User: Which surface of this bacterial WYL domain-containing protein does my antibody Fv cover?

Target: MNQIIVDAINNKKMIEFKYNGGVRIVEPHCYGISTAGNESLRAYQVDGYSSSDPKDMKLFTLSKASDISLLEKHFDGPRPEYVRGDSAMSHIYCEL

Starting Fv: VH: EVTLKESGPALVKPTQTLTLTCTFSGFSLSTRGMLVGWIRQPPGKALEWLANIYFNDRKIYNPSLKNRLTISKDTSKNQVVLTMTNMDPVDTATYYCARDLGEMIDVWGQGTMVTVSS VL: DIQMTQSPSSLSASVGDRVTITCLASEDIGDLLAWYQQKPGKAPKLLIYAASNLQSGVPSRFSGSGSGTDYTLTISSLQPEDFATYYCQQKDILRGTFGGGTKVEIK

The two are predicted to dock like this:
Amino acid sequence: MNQIIVDAINNKKMIEFKYNGGVRIVEPHCYGISTAGNESLRAYQVDGYSSSDPKDMKLFTLSKASDISLLEKHFDGPRPEYVRGDSAMSHIYCEL
Amino acid sequence: EVTLKESGPALVKPTQTLTLTCTFSGFSLSTRGMLVGWIRQPPGKALEWLANIYFNDRKIYNPSLKNRLTISKDTSKNQVVLTMTNMDPVDTATYYCARDLGEMIDVWGQGTMVTVSS
Amino acid sequence: DIQMTQSPSSLSASVGDRVTITCLASEDIGDLLAWYQQKPGKAPKLLIYAASNLQSGVPSRFSGSGSGTDYTLTISSLQPEDFATYYCQQKDILRGTFGGGTKVEIK
């Protein structure tokens, strides 16, 4: 369990990490274990690497992430498309 | 134990509105985290995702069809309804409803064939 | 949105053959890929999720691999019941797109 991600969700702070070829800046929404057994994060990507529009609600597999850091920048709360009790999670550690 | 079944007309004329009902059992769409989606498949062609509806009434649509699609639910009847306006012969397809678990679609309905012709 | 390119579109194989099907995503999807099997007149059936996780009840001759943008479904020894069309689907974003399908036909 990564406390940086828990703190970010609880305080509505953005996080930054490297993920599969580039840096991502995200609004973390739901942190848990996926149905596949992977530590995972549902987050809205606001900036960073993408070959398409980066602003989207994505599911990140945290074993592929590195350099996870808490940013000072806050966000307002859950994005309109976000749903509590994410069905992709078999267990939820923390969620908005 | 989980099942979904599509119902609706087999034939629709061009410009008419299609209404399809998905009736499911073995789970409740009132349960937190549950969602049901619609997917279609033209004869001999690939699967195309259409829309999802969540337990909390959140709705997500295929952007290329957004102006034509409406999805709704009746949780007390275990039903989800898809409405698609201005049907055209290119919309001829088998329409599936399905339970989506986020990382995959784990249960599909049997599908219902909808033909759009004069 | 994320485009999924599946290849080949069709192939002919004999019982016992090793079959490999590929799926290329237009961007990194973080192993969030599902594979489905569809027989004529039937609904698709889930085989694999999260790139490599075999669904309960699916024979072990099916396996999934890959990362980033490149993913593969392998059938180690093709059986008569495996002649079907196979689809991939990305689940990285909420609007999950499908590949174009690969039809596996009897030689």
């Amino acid at each position: 369990m990564n406390q940086i991600i828990v703190d970010a969700i609880n305080n509505k702070k953005m996080i930054e990490f490297k993920y599969n070829g580039g840096v991502r800046i995200v609004e973390p929404h739901c942190y848990g274990i996926s149905t596949a057994g992977n530590e995972s994060l549902r987050a809205y990507q606001v900036d960073g690497y993408s070959s398409s529009d980066p602003k989207d609600m994505k599911l990140f597999t945290l074993s592929k992430a590195s350099d996870i850091s808490l940013l000072e920048k806050h966000f307002d709360g859950p994005r309109p498309e976000y749903v509590r009790g994410d069905s992709a999670m078999s267990h939820i550690y923390c969620e908005l | 134990e989980v099942t979904l079944k599509e119902s609706g007309p087999a034939l629709v004329k061009p410009t008419q509105t299609l209404t399809l009902t998905c009736t499911f059992s073995g789970f409740s769409l009132s349960t937190r985290g549950m969602l049901v989606g619609w997917i279609r498949q033209p004869p001999g062609k690939a699967l195309e995702w259409l829309a999802n509806i969540y337990f909390n009434d959140r709705k997500i649509y295929n952007p290329s069809l957004k102006n034509r699609l409406t999805i709704s639910k009746d949780t007390s009847k275990n039903q989800v309804v898809l409405t698609m306006t201005n049907m055209d012969p290119v919309d001829t397809a088998t329409y599936y409803c399905a339970r989506d678990l986020g990382e995959m679609i784990d249960v599909w309905g049997q599908g219902t064939m909808v033909t759009v012709s004069s | 949105d994320i485009q999924m390119t599946q290849s080949p579109s069709s192939l002919s194989a004999s019982v016992g053959d090793r079959v490999t099907i590929t799926c290329l995503a237009s961007e990194d999807i973080g192993d969030l890929l599902a594979w489905y099997q569809q027989k004529p007149g039937k609904a698709p059936k889930l085989l694999i999720y999260a790139a490599s996780n075999l669904q309960s009840g699916v024979p072990s001759r099916f396996s999934g691999s890959g990362s980033g943008t490149d993913y593969t479904l392998t059938i180690s020894s093709l059986q008569p019941e495996d002649f079907a069309t196979y689809y991939c689907q990305q689940k990285d974003i909420l609007r999950g797109t499908f590949g174009g399908g690969t039809k596996v036909e009897i030689k």

Model: The light chain (LC) lies along the target's strand from M57 to T61 and nearby loops, while the heavy chain (HC) covers the loop from P80 to A88 and reaches T35 and A36. Antibody residues carry HC or LC here, and all others are the target's. Numbering is sequential along each chain, with no antibody scheme. Every structure and effect comes from prediction, and no binding has been measured.

User: With the starting Fv as the reference, what does LC L94I do?

Model: It ranks lower. LC L94, in CDR-L3, rests against M57 and E81. Isoleucine branches closer to the backbone and may fit less well, but its pose is too uncertain to show why.

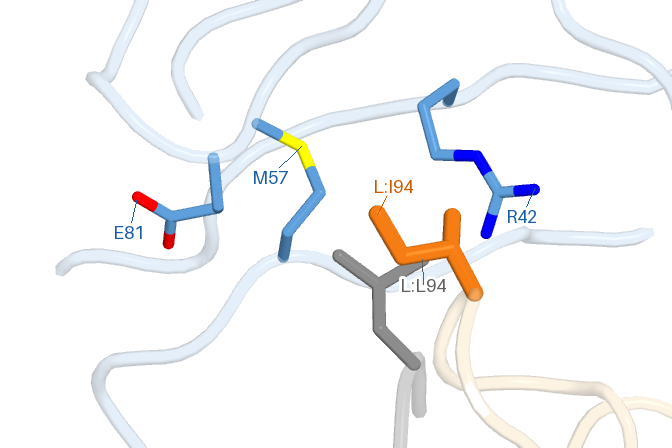
LC L94I beside R42, M57 and E81, with the old side chain gray, the new one orange and target residues blue. Dashes in these pictures mark polar contacts in a single prediction; the description keeps to bonds found in a majority of the models.

User: What about LC D92F?

Model: This is a large predicted gain and becomes the reference. The CDR-L3 aspartate forms a salt bridge with target K58. Phenylalanine gives that up, keeps the backbone hydrogen bond with L59, and lies against K58, L59 and F60. Covering this strand with a nonpolar ring seems worth more than the charge pair.

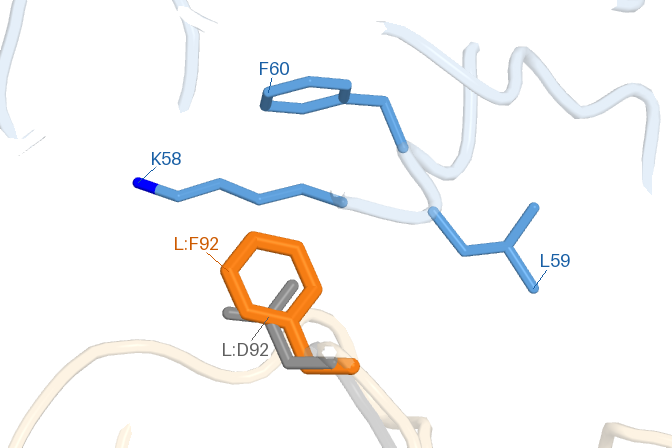
LC D92F with target K58, L59 and F60.

User: And LC R95S, in the same loop?

Model: It is predicted to destabilize the complex. Arginine forms a salt bridge with D56, whereas the short, neutral serine finds no lasting partner, which probably explains the loss.

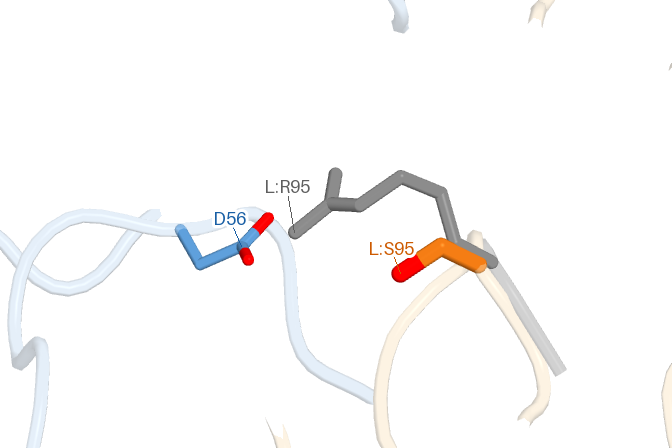
LC R95S with target D56.

User: How does HC R58K fare?

Model: It ranks higher and joins LC F92 in the reference. Both CDR-H2 side chains hydrogen-bond to the P80 backbone and touch V83, but lysine drops arginine's packing against P80 and E81. These contacts do not explain the gain.

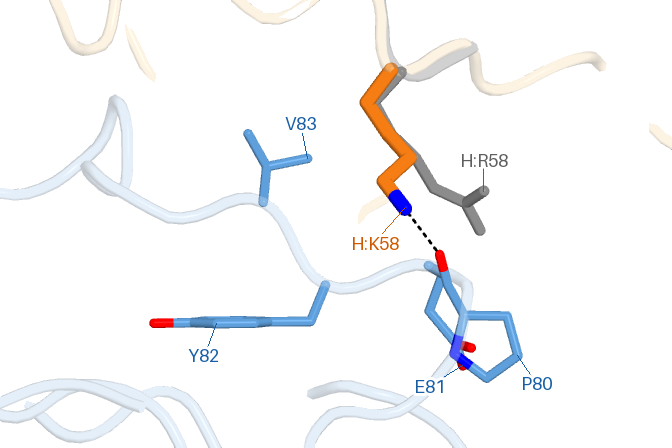
HC R58K with target P80, E81, Y82 and V83.

User: What happens with LC K91N?

Model: The ranking is about level, so the reference stays. Either residue at this CDR-L3 position only grazes L59, suggesting that the charge contributes little.

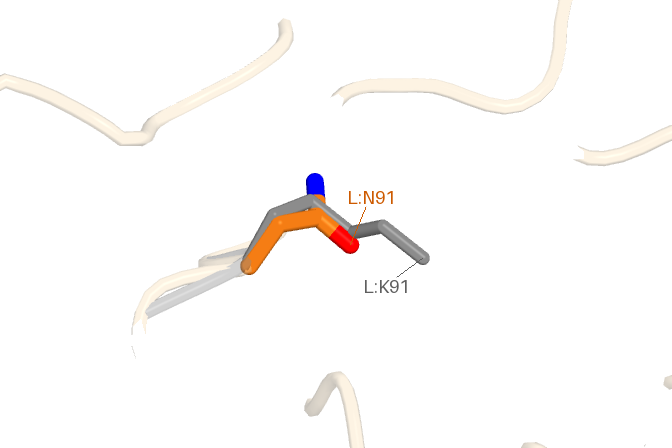
LC K91N, with no target residue near enough to draw.

User: And LC I93T?

Model: This step is roughly neutral and is not kept. Threonine sits against D56 as isoleucine does, and a new hydrogen bond from LC E27 to S50 brings no evident benefit.

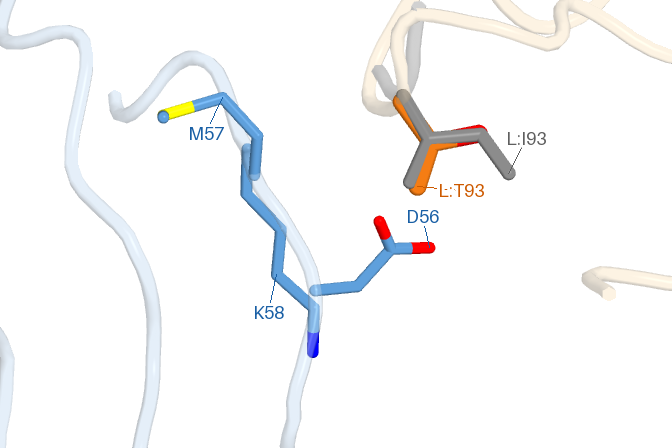
LC I93T with target D56, M57 and K58.

User: What does HC G102A do in CDR-H3?

Model: It brings a large predicted loss. Glycine only brushes S87 and A88; alanine presses against both and hydrogen-bonds to S87 through its backbone. HC E103 gains contacts with T35 and A88, but HC G33 loses its bond to S87. Even a methyl group may be enough to shift how these loops meet.

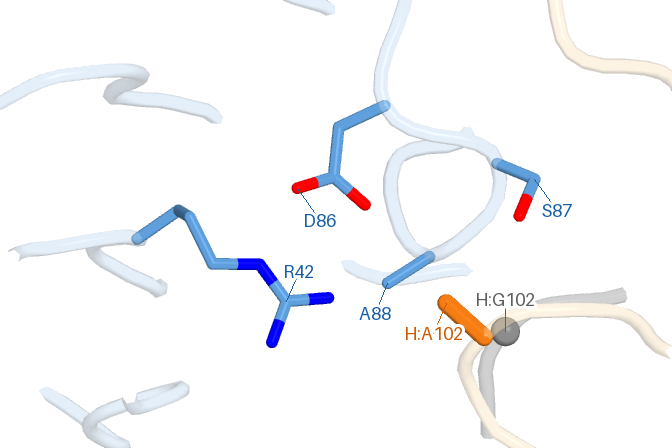
HC G102A with target R42, D86, S87 and A88.

User: And HC G102Y?

Model: It ranks far lower. The ring contacts R42, D86, S87 and A88, and HC E103 gains a hydrogen bond to T35, but LC E27 loses its salt bridge with target K58. The extra contact may reflect crowding where glycine leaves room.

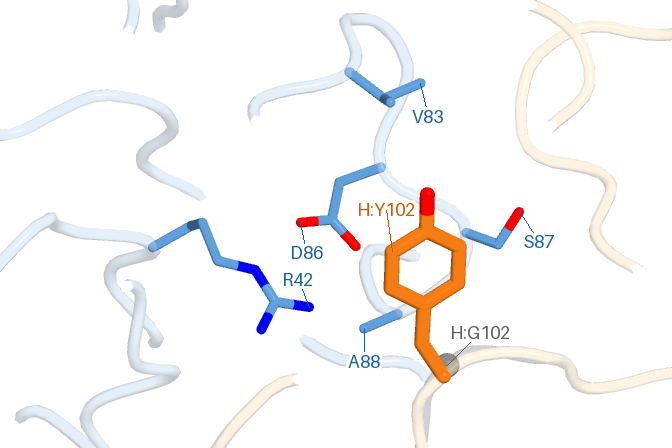
HC G102Y with target R42, V83, D86, S87 and A88.

User: How about LC G30E in CDR-L1?

Model: It is predicted to destabilize the complex greatly. Glycine's backbone bond to T61 gives way to one with K64, while glutamate touches Y19 and hydrogen-bonds to N20. Packing is lost between LC D28 and N20, LC D31 and K64, and LC F92 and F60, so the side chain seems to fit at its neighbors' expense.

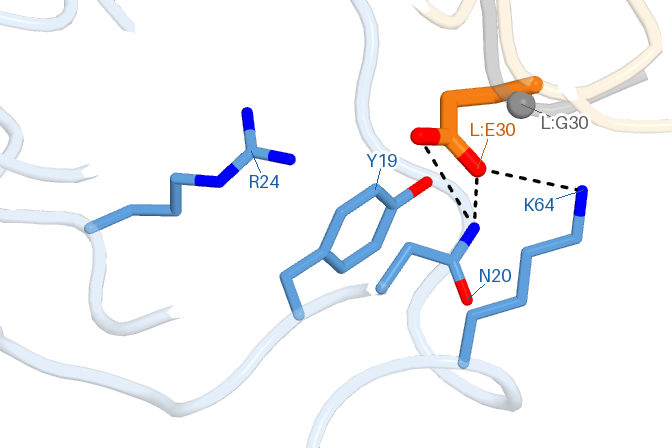
LC G30E with target Y19, N20, R24 and K64.

User: What comes of LC F92E?

Model: A large predicted loss. Glutamate keeps the backbone bond with L59 and the contact with target K58, and its backbone also bonds to R42, but the ring's packing against L59 and F60 disappears. As with aspartate, an acid appears to suit this patch less than an aromatic ring.

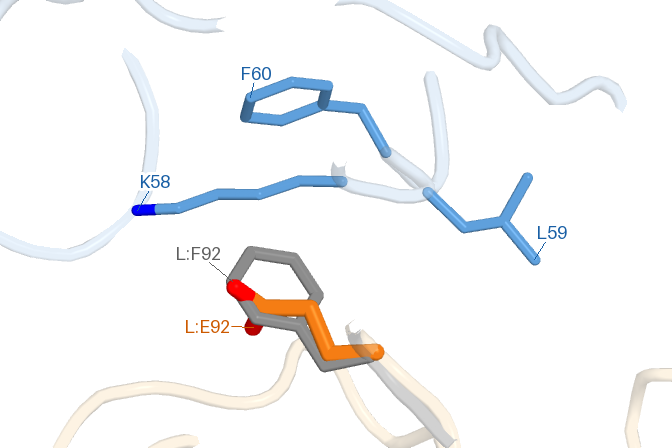
LC F92E with target K58, L59 and F60.

User: And HC R32T in CDR-H1?

Model: The ranking hardly moves, and arginine stays. It touches G85 and pairs with E95, but also sits near the positive R84. Threonine merely skims G85, and HC F55 loses contact with R84. Removing an attraction and a repulsion together may roughly cancel out.

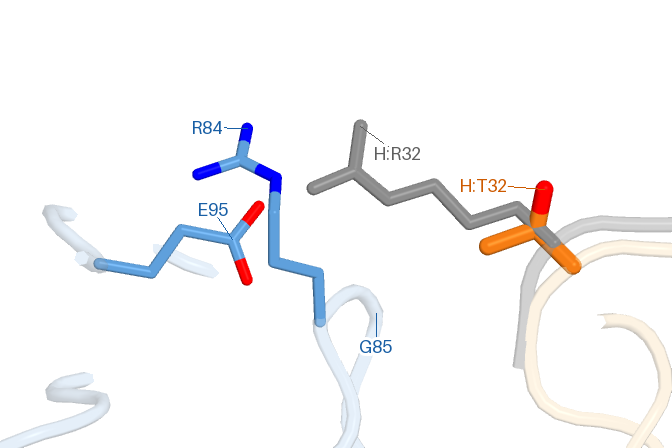
HC R32T with target R84, G85 and E95.

User: What does HC Y54K do?

Model: This mutation ranks far lower. Both CDR-H2 residues lie against V83, and HC N56 and HC E103 even gain contacts, so the contacts alone give no explanation. Placing a charge where a ring covers the nonpolar valine may be costly.

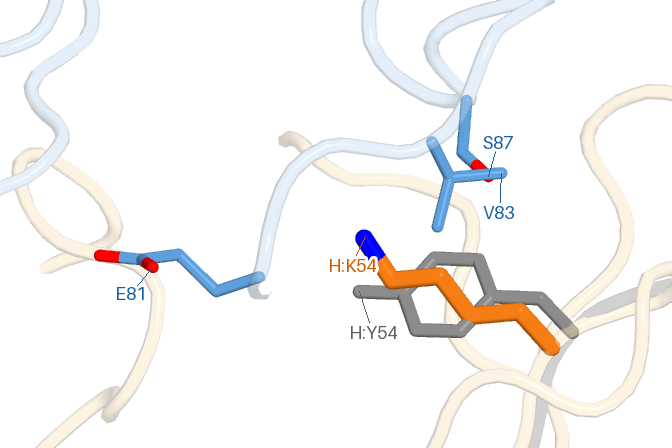
HC Y54K with target E81, V83 and S87.

User: How does HC G33T compare?

Model: It is a predicted loss. The CDR-H1 glycine hydrogen-bonds to S87 through its backbone, while threonine only brushes S87 and M89. HC R32 gains bonds to the backbone of G85, D86 and M89, and HC F55 leaves R84. The loop apparently settles into a less favorable arrangement.

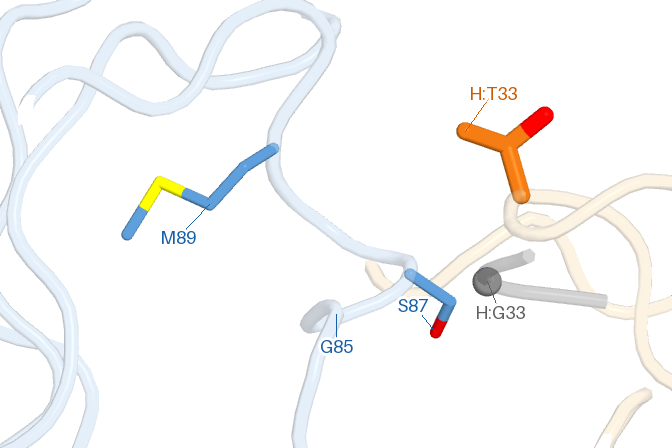
HC G33T with target G85, S87 and M89.

User: What about LC Y49G, in the framework?

Model: It ranks lower. Tyrosine covers A36, and glycine has no side chain to do so. HC E103 gains a hydrogen bond to T35, which seems insufficient to make up for the uncovered surface.

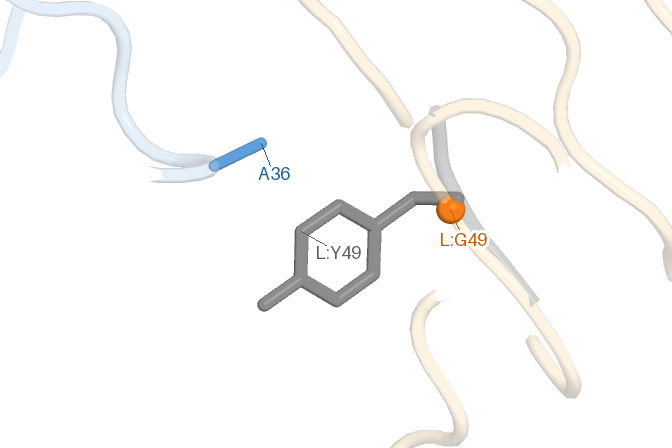
LC Y49G with target A36.

User: And LC L94Y?

Model: It is predicted to stabilize the complex and enters the reference. Tyrosine keeps leucine's contact with M57, trades E81 for R42, Y82 and V83, and hydrogen-bonds to the V83 backbone. A long ring with a polar tip seems well suited to spanning the target's strand and loop. Nearby, HC N56 gains a bond to the R84 backbone, HC K58 reaches E81, and HC F55 shifts from R84 to G85, which HC R32 leaves.

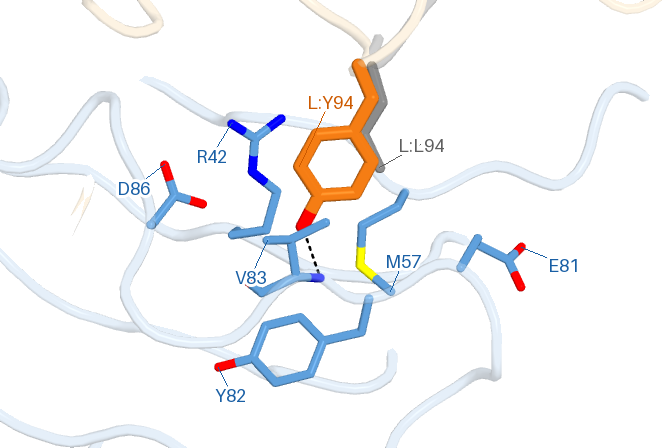
LC L94Y with target R42, M57, E81, Y82, V83 and D86.

User: What does HC G33D do to that reference?

Model: The variant ranks lower. Like threonine, aspartate loses the backbone bond to S87, a plausible shared cause. HC R32 gains contacts with G85, D86 and M89 but loses its salt bridge with E95, and HC F55 comes off G85.

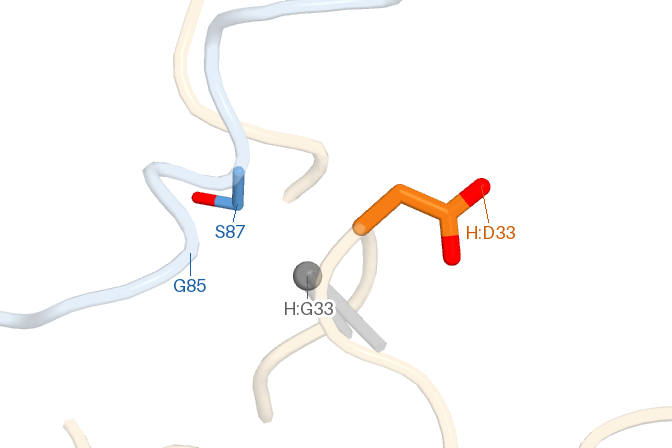
HC G33D with target G85 and S87.

User: And HC G102K?

Model: The predicted loss is large. Where glycine lies lightly beside S87 and A88, lysine contacts T35 and bonds to it through its backbone. LC E27 gains a bond to S50, while HC F55 loses G85. With small, aromatic and charged replacements all ranking far lower, this position probably depends on glycine's size or backbone freedom.

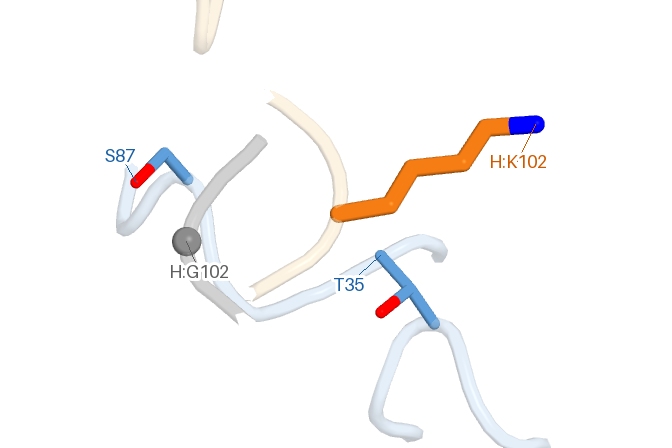
HC G102K with target T35 and S87, the old binder superimposed on the new pose.

User: Which design ranks highest overall?

Model: The one carrying LC D92F, HC R58K and LC L94Y. It ranks far higher than the start, and its interface is predicted with confidence.

Its sequence: VH: EVTLKESGPALVKPTQTLTLTCTFSGFSLSTRGMLVGWIRQPPGKALEWLANIYFNDKKIYNPSLKNRLTISKDTSKNQVVLTMTNMDPVDTATYYCARDLGEMIDVWGQGTMVTVSS VL: DIQMTQSPSSLSASVGDRVTITCLASEDIGDLLAWYQQKPGKAPKLLIYAASNLQSGVPSRFSGSGSGTDYTLTISSLQPEDFATYYCQQKFIYRGTFGGGTKVEIK

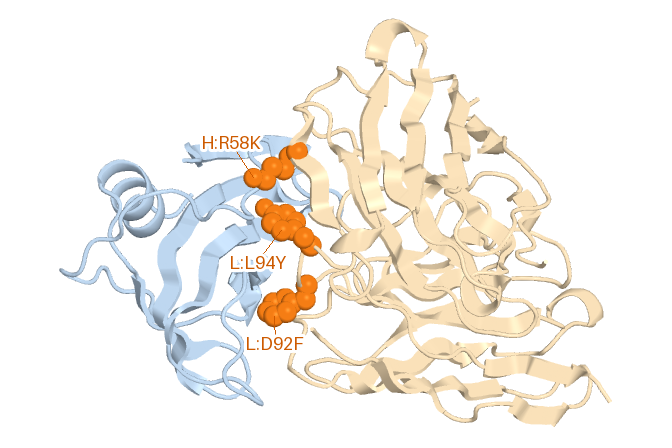
The whole final complex, with the target pale blue, the binder pale orange and side chains that differ from the start as orange spheres.

User: What does this target want from a binder?

Model: The predictions favor aromatic rings in CDR-L3: LC F92 over target K58 to F60, with its backbone paired to L59, and LC Y94 reaching from M57 to V83. They also favor keeping HC Y54 on V83, LC Y49 on A36 and the positive LC R95 opposite D56, with HC K58 preferred to arginine beside P80. LC K91, LC I93 and HC R32 each tolerate the one replacement tried.

They disfavor an acid in place of LC F92, isoleucine at LC position 94, lysine in place of HC Y54, and every side chain tried at HC G33, HC G102 and LC G30. Those positions rank best as glycine, even when a larger residue touches more of the target.